# Reading a nanobody interface on an ESAT-6-like protein, edit by edit

## The target and its site

The target is an ESAT-6-like protein from Corynebacterium, possibly a single domain of it. Proteins of this family are small, largely helical and typically secreted.

Target sequence: MSQFKTEADVMRSTADHADNVNADVNREIDRIQDVAQSVRSSWEGRAQQSFDQLMIKYDDAQRRLTEALSDISNNIRDNAKNFENTDVTTTDNIDRIAATPGLAL

The binder is a nanobody, a single antibody domain that reaches its target mainly through three loops: CDR1, CDR2 and CDR3. Residues in both chains are numbered sequentially along the sequences shown, not by an antibody scheme.

Starting nanobody: QVQLVESGGGLVQAGGSLRLSCAASGITGEIYRSAWYRQDPGKQRALVARIFSSGITYYDDSVKGRFTISRDNAKNTVHLQMNSLKPEDTAVYYCNARLRGSPIEYWGQGTQVTVSS

Predicted structure:
């Protein structure tokens, strides 16, 4: 097994861990939102209105965070695939060069 | 895959009532928050009502006291009871949902509500 293929497997495992972290982070953010909701009834008027606007912004921020984490894990997987493709291509080129008669490099 | 399907829209006279329903299918977890939005021609969708899995609700000021959002967890269905309807309530109404632990927003296809004088 080539060194590059082993490293690609590690990259994919790391991306899987990042996905798990993403799920855990979103569950914790929702737990915090649940706590905030439990105290909403204690507020009135402008405080309640501000809370509602904050909850809307909080939901949007959570979505952006989750997308960023997913992009990171997907980029890691893309890099692992590129490593495997580069390793295969480089090996093929080296073998072709080594099989070429008269090449003394 | 989560799908949301709205129903219950239609034509109604001012002062009348409609009950919109939004059935969710393909659920692989808890629906954390559901909402109804409306869209007027040429405008962005505007929040009408929102309900969290806790049962806490939020309403746009223009519909407070007239509209009620509710959930039927057994059927994965969210309702909007629209009372004392006004011609200004005429719009396409969209169901929206988000699952716990995910920012992915799911939307229905929309249902037309038309309130005539």
């Amino acid at each position: 097994m080539s060194q590059f293929k082993t490293e690609a497997d590690v990259m994919r495992s790391t991306a899987d861990h990042a996905d798990n972290v993403n799920a855990d982070v979103n569950r914790e953010i929702d737990r915090i939102q649940d706590v905030a909701q439990s105290v909403r009834s204690s507020w009135e008027g402008r405080a309640q209105q501000s809370f509602d606007q904050l909850m809307i912004k909080y939901d949007d921020a959570q979505r952006r965070l989750t997308e960023a984490l997913s992009d990171i894990s997907n980029n890691i997987r893309d890099n692992a695939k590129n490593f495997e493709n580069t390793d295969v291509t480089t090996t093929d080129n080296i073998d072709r060069i080594a099989a070429t008669p008269g090449l003394a490099l | 895959q989560v799908q949301l399907v709205e129903s219950g829209g239609g034509l109604v006279q001012a002062g009348g009532s409609l009950r919109l329903s939004c059935a969710a299918s393909g659920i692989t977890g808890e629906i954390y928050r559901s909402a109804w939005y409306r869209q007027d021609p040429g405008k962005q969708r505007a929040l009408v009502a929102r309900i969290f899995s806790s049962g806490i609700t939020y309403y746009d000021d223009s519909v407070k006291g007239r509209f009620t959002i509710s959930r039927d967890n057994a059927k994965n269905t969210v309702h909007l009871q629209m009372n004392s309807l006004k011609p200004e309530d005429t719009a396409v109404y969209y169901c929206n949902a988000r699952l716990r632990g995910s920012p992915i927003e799911y939307w229905g296809q929309g249902t037309q509500v038309t309130v005539s004088s």

The site lies on two helical stretches of the target, residues 22 to 40 and 52 to 66. It is rich in charge: the acids Asp30, Asp34, Asp52 and Asp59 sit among the bases Arg27, Arg40 and Arg63, with polar Gln33, Gln37 and Gln62 between them. Ile56 and Ala23 offer small greasy patches.

In the starting pose, three binder arginines pair with target acids: Arg33 with Asp59, Arg98 with Asp30 and Arg100 with Asp34. Binder Tyr32 lies against target Asp30, Gln33 and Asp34 and hydrogen-bonds there, while the CDR2 loop covers target Gln37, Asp52 and Ile56.

All structures and outcomes here are computed, not measured, so an experiment could disagree with them. Each mutant below is compared with the incumbent, the best design so far. Try to guess each result from the heading.

## S102L

The mutant S102L, in CDR3, is disfavored by the calculation, and the incumbent stays. Binder Ser102 makes only slight contact with target Asn26. With leucine there, the model gives no reliable placement, so no new contacts can be read. A plausible reason is that a larger, greasy side chain gains little beside a polar asparagine.

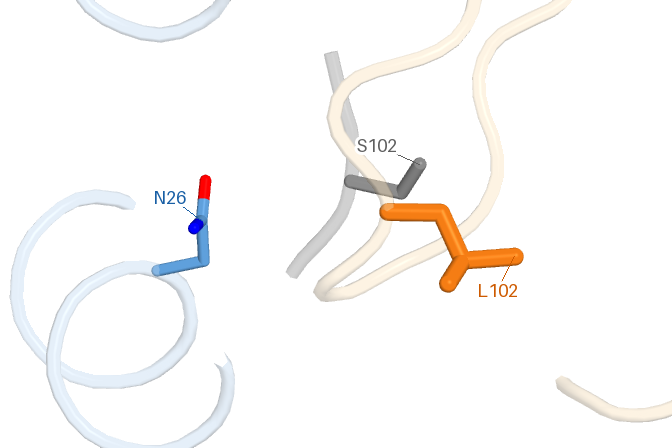
S102L in the binder, laid onto the earlier design's pose near target Asn26; the old side chain is gray, the new one orange and the target residue blue. In every panel, a dashed line is a polar contact in that particular model; the discussion ignores those that don't recur across predictions.

## Y32H

Y32H, in CDR1, is expected to reduce affinity, so tyrosine is kept. Binder Tyr32 rests on target Asp30, Gln33 and Asp34, and its side chain hydrogen-bonds to Asp34 and to the backbone of Asp30. The histidine mutant has no dependable pose. Histidine is also aromatic and polar, but it is smaller and lacks tyrosine's hydroxyl, which may be why it is a poor substitute.

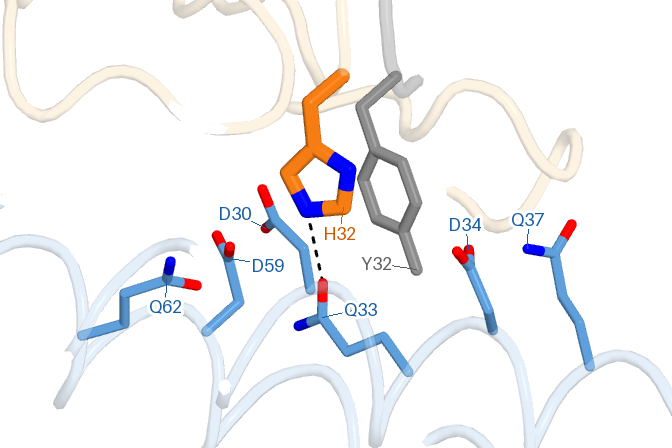
Y32H in the binder, with target residues Asp30, Gln33, Asp34 and Gln37 among those drawn.

## F52L/Y59Q/R98K

For the triple mutant F52L/Y59Q/R98K, predicted affinity is much higher, and all three edits carry forward into a new incumbent. In CDR2, Leu52 still touches target Gln37, as Phe52 did, and position 59 has no steady target contact before or after. In CDR3, Lys98 keeps the salt bridge to target Asp30, as expected when one positive side chain replaces another.

New contacts appear at unedited binder positions: Arg33 hydrogen-bonds to target Gln62, Tyr37 hydrogen-bonds to target Arg63, and Pro103 reaches target Ala23. The edits came together, so the gain cannot be assigned to any one of them.

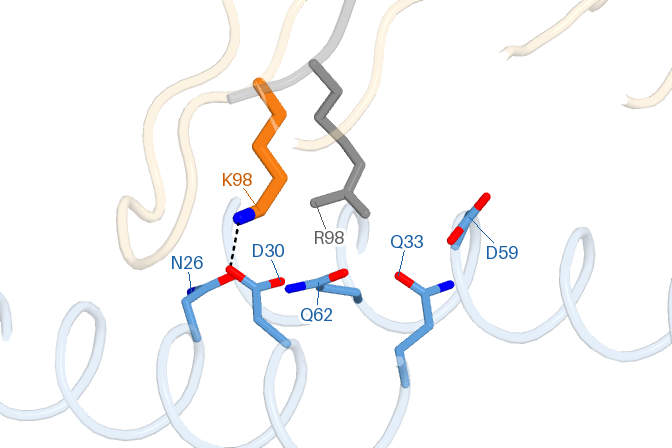
R98K in the binder, with target residues Asn26, Asp30, Gln33, Asp59 and Gln62.

## Y32L/K98G/S102L

The mutant Y32L/K98G/S102L brings a large predicted loss, and none of its edits is kept. In the incumbent, binder Tyr32 now hydrogen-bonds to target Gln33, Asp34 and Gln37 as well as to the backbone of Asp30, and Lys98 pairs with Asp30. Leucine cannot hydrogen-bond through its side chain, and glycine has no charge to offer. Losing both sets of contacts probably hurts, though the model finds no trustworthy pose and the three effects cannot be separated.

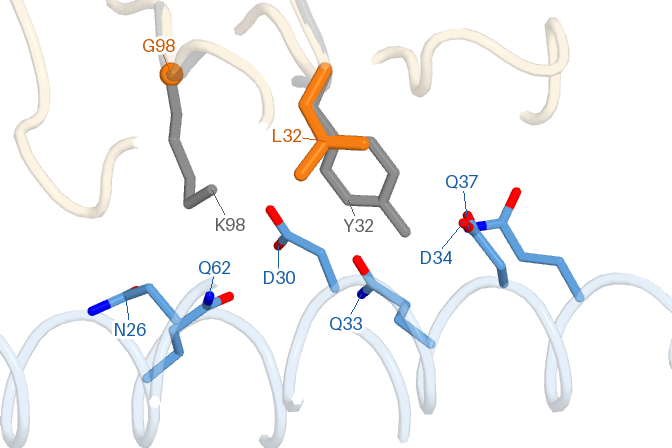
Y32L and K98G in the binder, laid onto the earlier design's pose, with target residues Asp30, Gln33, Asp34 and Gln37 among those drawn.

## K98N

K98N alone is strongly disfavored by the calculation, and the incumbent keeps its lysine. Binder Lys98, in CDR3, forms a salt bridge with target Asp30. Asparagine is polar but neutral, so it cannot replace that charge pairing, the likeliest reason for the drop. The mutant's own pose is too uncertain to show what asparagine does instead.

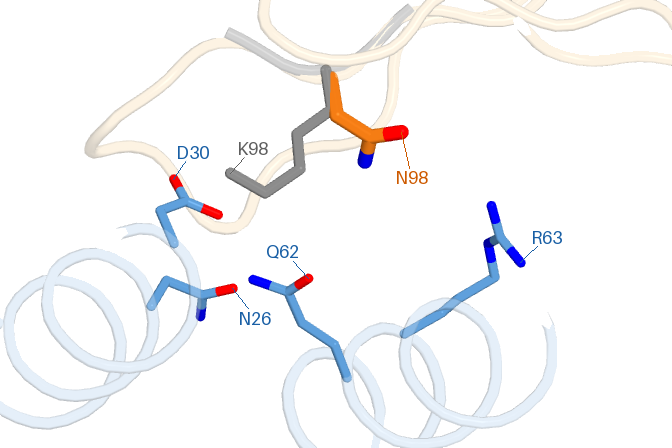
K98N in the binder, laid onto the earlier design's pose, with target residues Asn26, Asp30, Gln62 and Arg63.

## Y32H, on the new incumbent

Y32H returns on the improved background, and predicted affinity decreases sharply, a larger drop than before. The incumbent stands. Binder Tyr32 has more to lose here, since its side chain hydrogen-bonds to target Gln33, Asp34 and Gln37 and to the backbone of Asp30. That may explain the greater penalty, although the histidine version again lacks a pose clear enough to compare.

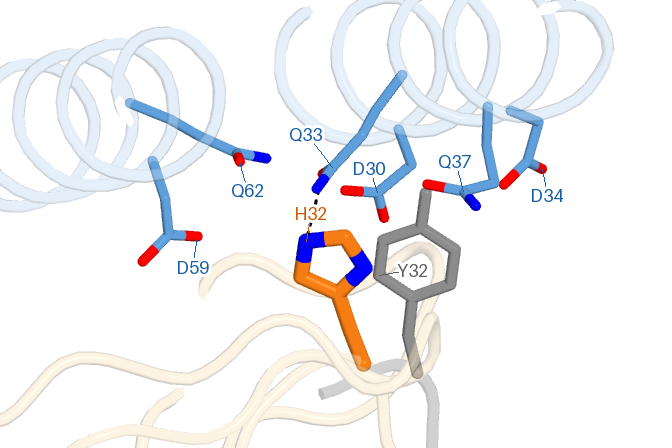
Y32H in the binder on the newer background, with target residues Asp30, Gln33, Asp34 and Gln37 among those drawn.

## R33A/R100H/P103N

R33A/R100H/P103N is expected to reduce affinity by a wide margin, and all three edits are dropped. Binder Arg33, in CDR1, pairs with target Asp59 and hydrogen-bonds to Gln62, despite lying near the like-charged target Arg63. In CDR3, Arg100 pairs with target Asp34, and Pro103 sits against target Asn22, Ala23 and Asn26. Alanine removes one positive charge outright and histidine carries at most a weaker one, a likely part of the loss. The model settles on no pose, and the share of each edit is unknown.

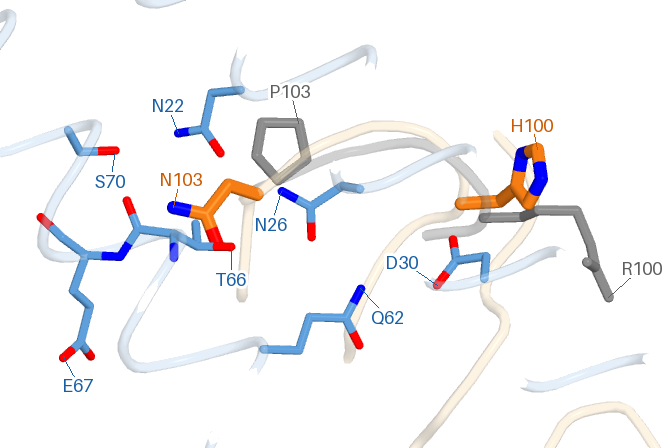
R100H and P103N in the binder, laid onto the earlier design's pose, with target residues Asn22, Asn26, Asp30 and Thr66 among those drawn.

## L52F

L52F restores the starting design's phenylalanine in CDR2, and predicted affinity is lower. Leucine stays. The direct contacts do not explain this: Phe52 touches target Gln33 and Gln37, whereas Leu52 touches only Gln37. Elsewhere, however, binder Pro103 loses its contact with target Ala23. Because this edit stands alone, it shows that leucine is preferred at position 52 on this background.

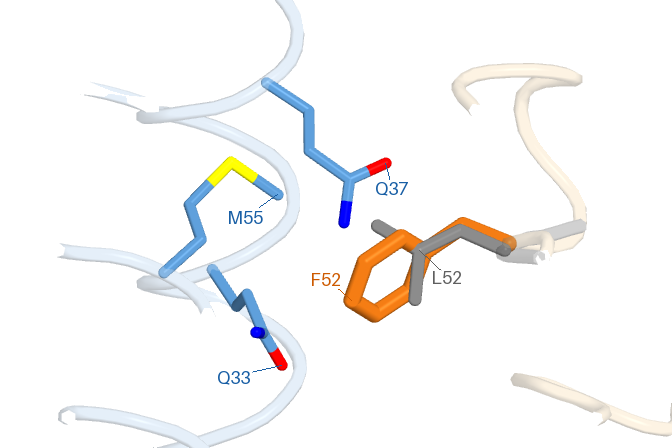
L52F in the binder, with target residues Gln33, Gln37 and Met55.

## R33K/L99Y/G101F

The mutant R33K/L99Y/G101F suffers a large predicted loss, leaving the incumbent in place. The nanobody also sits differently on the target. Binder Lys33 leaves target Asp59 and Gln62 and instead meets Asp30, Gln33 and Asp34. Phe101 lies against target Arg40 and Asp52, where Gly101 had used its backbone to hydrogen-bond to Asp30. Tyr99 finds no steady partner.

Lysine still finds acids to pair with, so charge alone does not rescue this mutant. The bulk of phenylalanine in place of glycine may help to displace the loop, but the edits cannot be untangled.

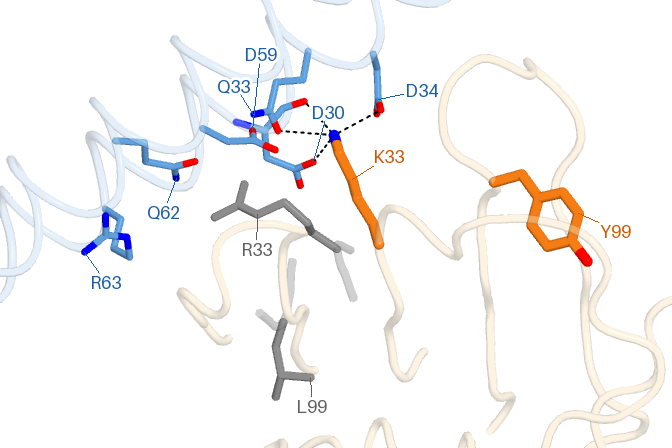
R33K and L99Y in the binder, with target residues Asp30, Asp34, Asp59 and Gln62 among those drawn.

## R33Y/I56V

With R33Y/I56V, predicted affinity falls steeply, and neither edit is carried forward. Binder Arg33 supplies the salt bridge to target Asp59, and Ile56, in CDR2, rests on target Gln37 and Arg40. Tyrosine can hydrogen-bond but has no positive charge for the aspartate, which probably matters here. I56V is a much milder change, yet this pair alone cannot clear or blame it, and the mutant has no firm pose.

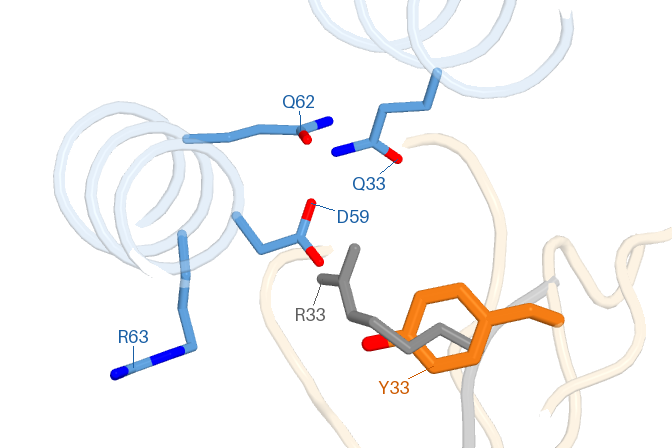
R33Y in the binder, with target residues Gln33, Asp59, Gln62 and Arg63.

## N96L/R100K/G101P

N96L/R100K/G101P, all in CDR3, is heavily disfavored by the calculation, and the incumbent is unchanged. Binder Asn96 only grazes target Arg63, but Arg100 pairs with target Asp34, and the backbone of Gly101 hydrogen-bonds to Asp30. Proline lacks the backbone N-H of other residues and stiffens the chain, so it may disturb this part of the loop. Lysine keeps the charge of Arg100, but its own effect is hidden within the trio, for which no pose is convincing.

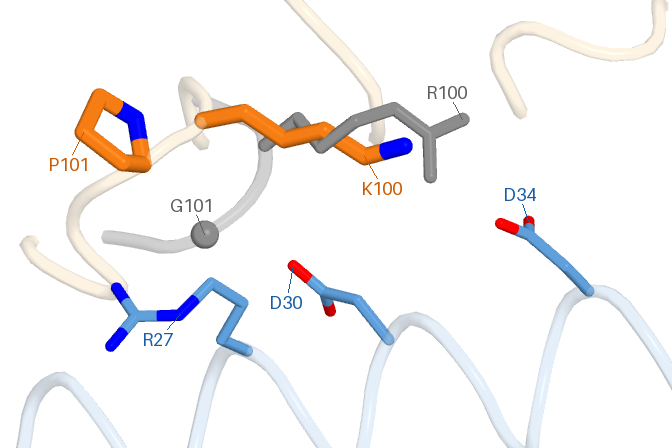
R100K and G101P in the binder, laid onto the earlier design's pose, with target residues Arg27, Asp30 and Asp34.

## Y32Q

Y32Q produces a large predicted loss, and Tyr32 remains. Glutamine can hydrogen-bond, as tyrosine does to target Gln33, Asp34, Gln37 and the backbone of Asp30. What it lacks is the aromatic ring that lies over target Asp30 and Gln33. This suggests that hydrogen-bonding ability without the ring is not enough, though the model offers no clear pose for the mutant.

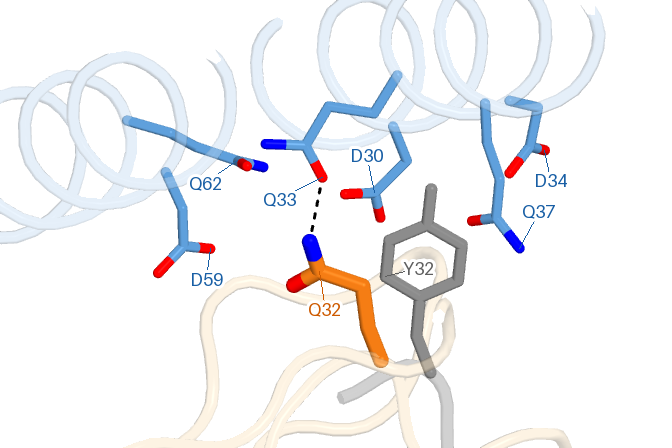
Y32Q in the binder, with target residues Asp30, Gln33, Asp34 and Gln37 among those drawn.

## R100H

R100H, now tested alone, is expected to reduce affinity greatly, so the arginine is retained. Binder Arg100 forms a salt bridge with target Asp34. Histidine is shorter and mostly uncharged near neutral pH, which makes it a weak replacement for that pairing. Its placement is unresolved, but the single edit does show that this change is costly by itself in the model.

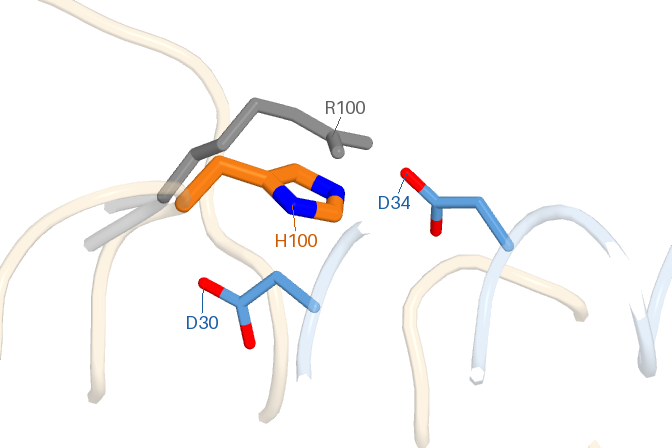
R100H in the binder, with target residues Asp30 and Asp34.

## S102R

S102R is favored by the calculation, and Arg102 joins the incumbent. Binder Ser102 had only light contact with target Asn26 and Asp30; Arg102 hydrogen-bonds to Asn26 through its backbone, and neighboring Lys98 gains a hydrogen bond to Asn26 too.

There are losses as well: binder Tyr32 gives up hydrogen bonds to target Gln37 and the backbone of Asp30, and Ser54 gives up one to Gln37. The contacts therefore don't fully account for the gain. An added positive charge near an acidic part of the target may contribute.

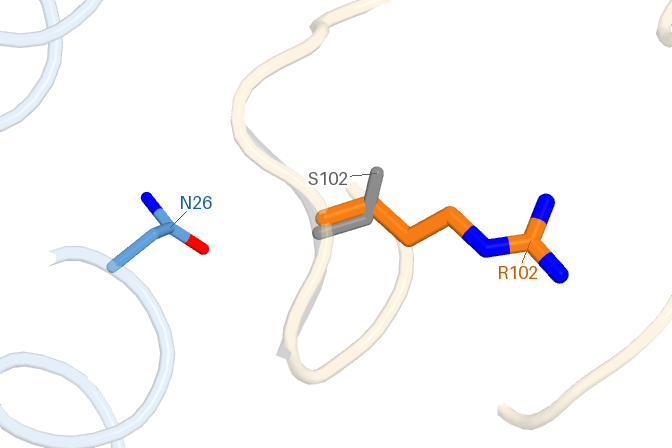
S102R in the binder, beside target Asn26.

## Y32F/Y58W

For Y32F/Y58W, predicted affinity is lower, and both tyrosines stay. Binder Phe32 still lies on target Asp30 and Gln33, but it loses contact with Asp34, including the hydrogen bond. Trp58, in CDR2, keeps target Ile56 and loses Asp52. Phenylalanine differs from tyrosine only by the missing hydroxyl, so that loss is a reasonable suspect, though Y58W may share the blame.

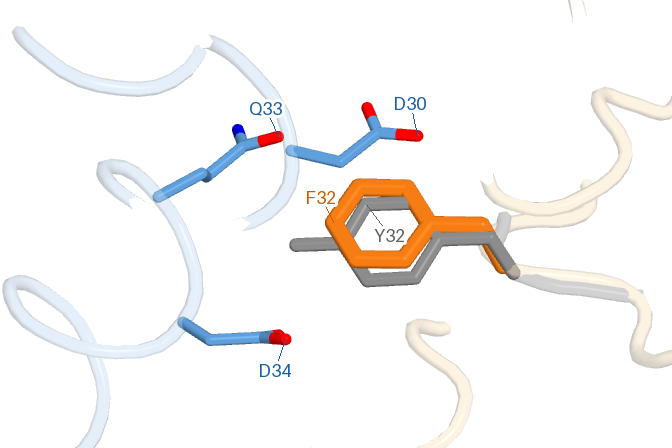
Y32F in the binder, with target residues Asp30, Gln33 and Asp34.

## K98N, with Arg102 in place

K98N comes back on the Arg102 background, and again the predicted loss is large. Lysine is kept. Binder Lys98 now hydrogen-bonds to target Asn26 in addition to its salt bridge with Asp30. Neutral asparagine cannot supply the charge, and nearby Arg102 evidently does not make up for it in the model. As before, the mutant's pose is unclear.

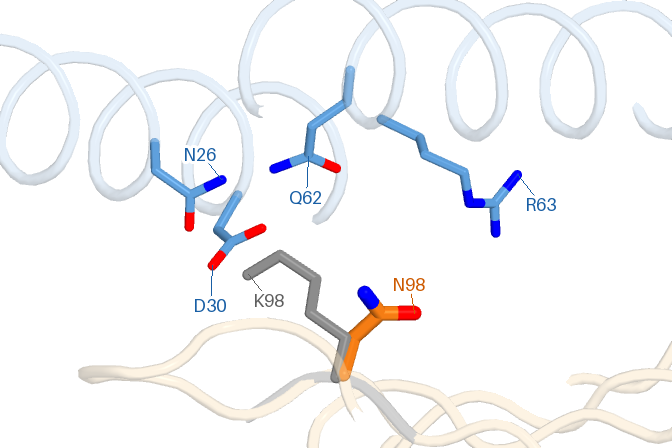
K98N in the binder on the Arg102 background, laid onto the earlier design's pose, with target residues Asn26, Asp30, Gln62 and Arg63.

## I56V/I104V

I56V/I104V yields a predicted gain, and both valines enter the incumbent. Binder Val56 keeps its contact with target Arg40 but lets go of Gln37, while position 104, in CDR3, touches target Thr66 only lightly before and after. Elsewhere, binder Tyr32 regains its hydrogen bond to the backbone of target Asp30, and Leu52 reaches Gln33. Slightly smaller side chains may let the loops settle better, but the two edits are not separated.

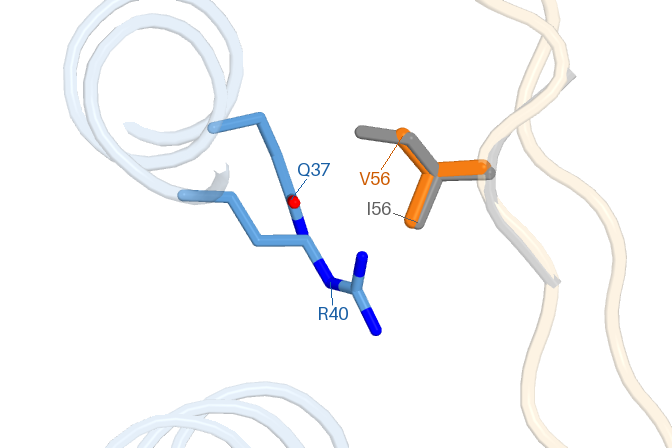
I56V in the binder, with target residues Gln37 and Arg40.

## The final design

The last incumbent is the best design overall, with a predicted affinity far higher than the starting nanobody's. It carries F52L, I56V, Y59Q, R98K, S102R and I104V.

Final nanobody: QVQLVESGGGLVQAGGSLRLSCAASGITGEIYRSAWYRQDPGKQRALVARILSSGVTYQDDSVKGRFTISRDNAKNTVHLQMNSLKPEDTAVYYCNAKLRGRPVEYWGQGTQVTVSS

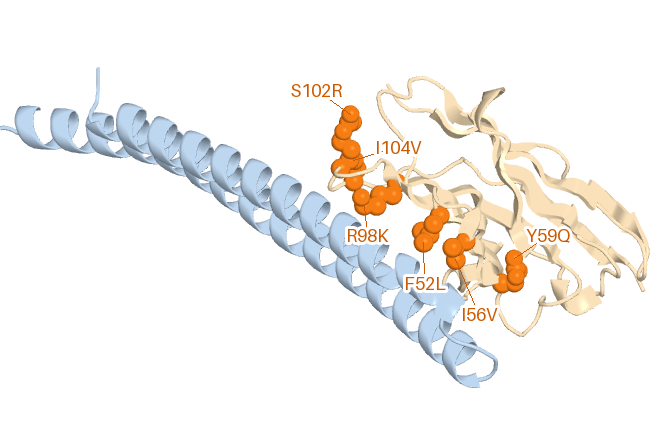
The whole final complex, with the target in pale blue, the binder in pale orange and the side chains that differ from the start as orange spheres.

## What this target wants from a binder

The predictions favor a binder that answers the target's acids with well-placed positive charge. At position 98, lysine facing target Asp30 serves well, and neutral asparagine fails on both backgrounds. At position 100, arginine facing Asp34 is preferred, and histidine is costly even alone; lysine was tried only alongside other edits. At position 33, arginine facing Asp59 and Gln62 is the safe choice, since alanine, lysine and tyrosine all appear in losing mutants, though never alone.

Position 32 wants tyrosine, which combines an aromatic ring with a hydroxyl. Histidine and glutamine each lose by themselves, while leucine and phenylalanine lose in company.

Around these anchors, modest side chains do well. Leucine beats phenylalanine at position 52 in a direct test. Valine at 56 is accepted together with valine at 104, but its own effect is unknown. Gly101 and Pro103 are best left alone, because every mutant that changes them loses, again with other edits present. At position 102, arginine is favored over serine, while leucine is not.

What to avoid, then, is trading the charged residues at 33, 98 and 100 for neutral ones, or giving up either the ring or the hydroxyl at 32. These are lessons about predicted binding, and whether any of these nanobodies binds in reality remains to be tested.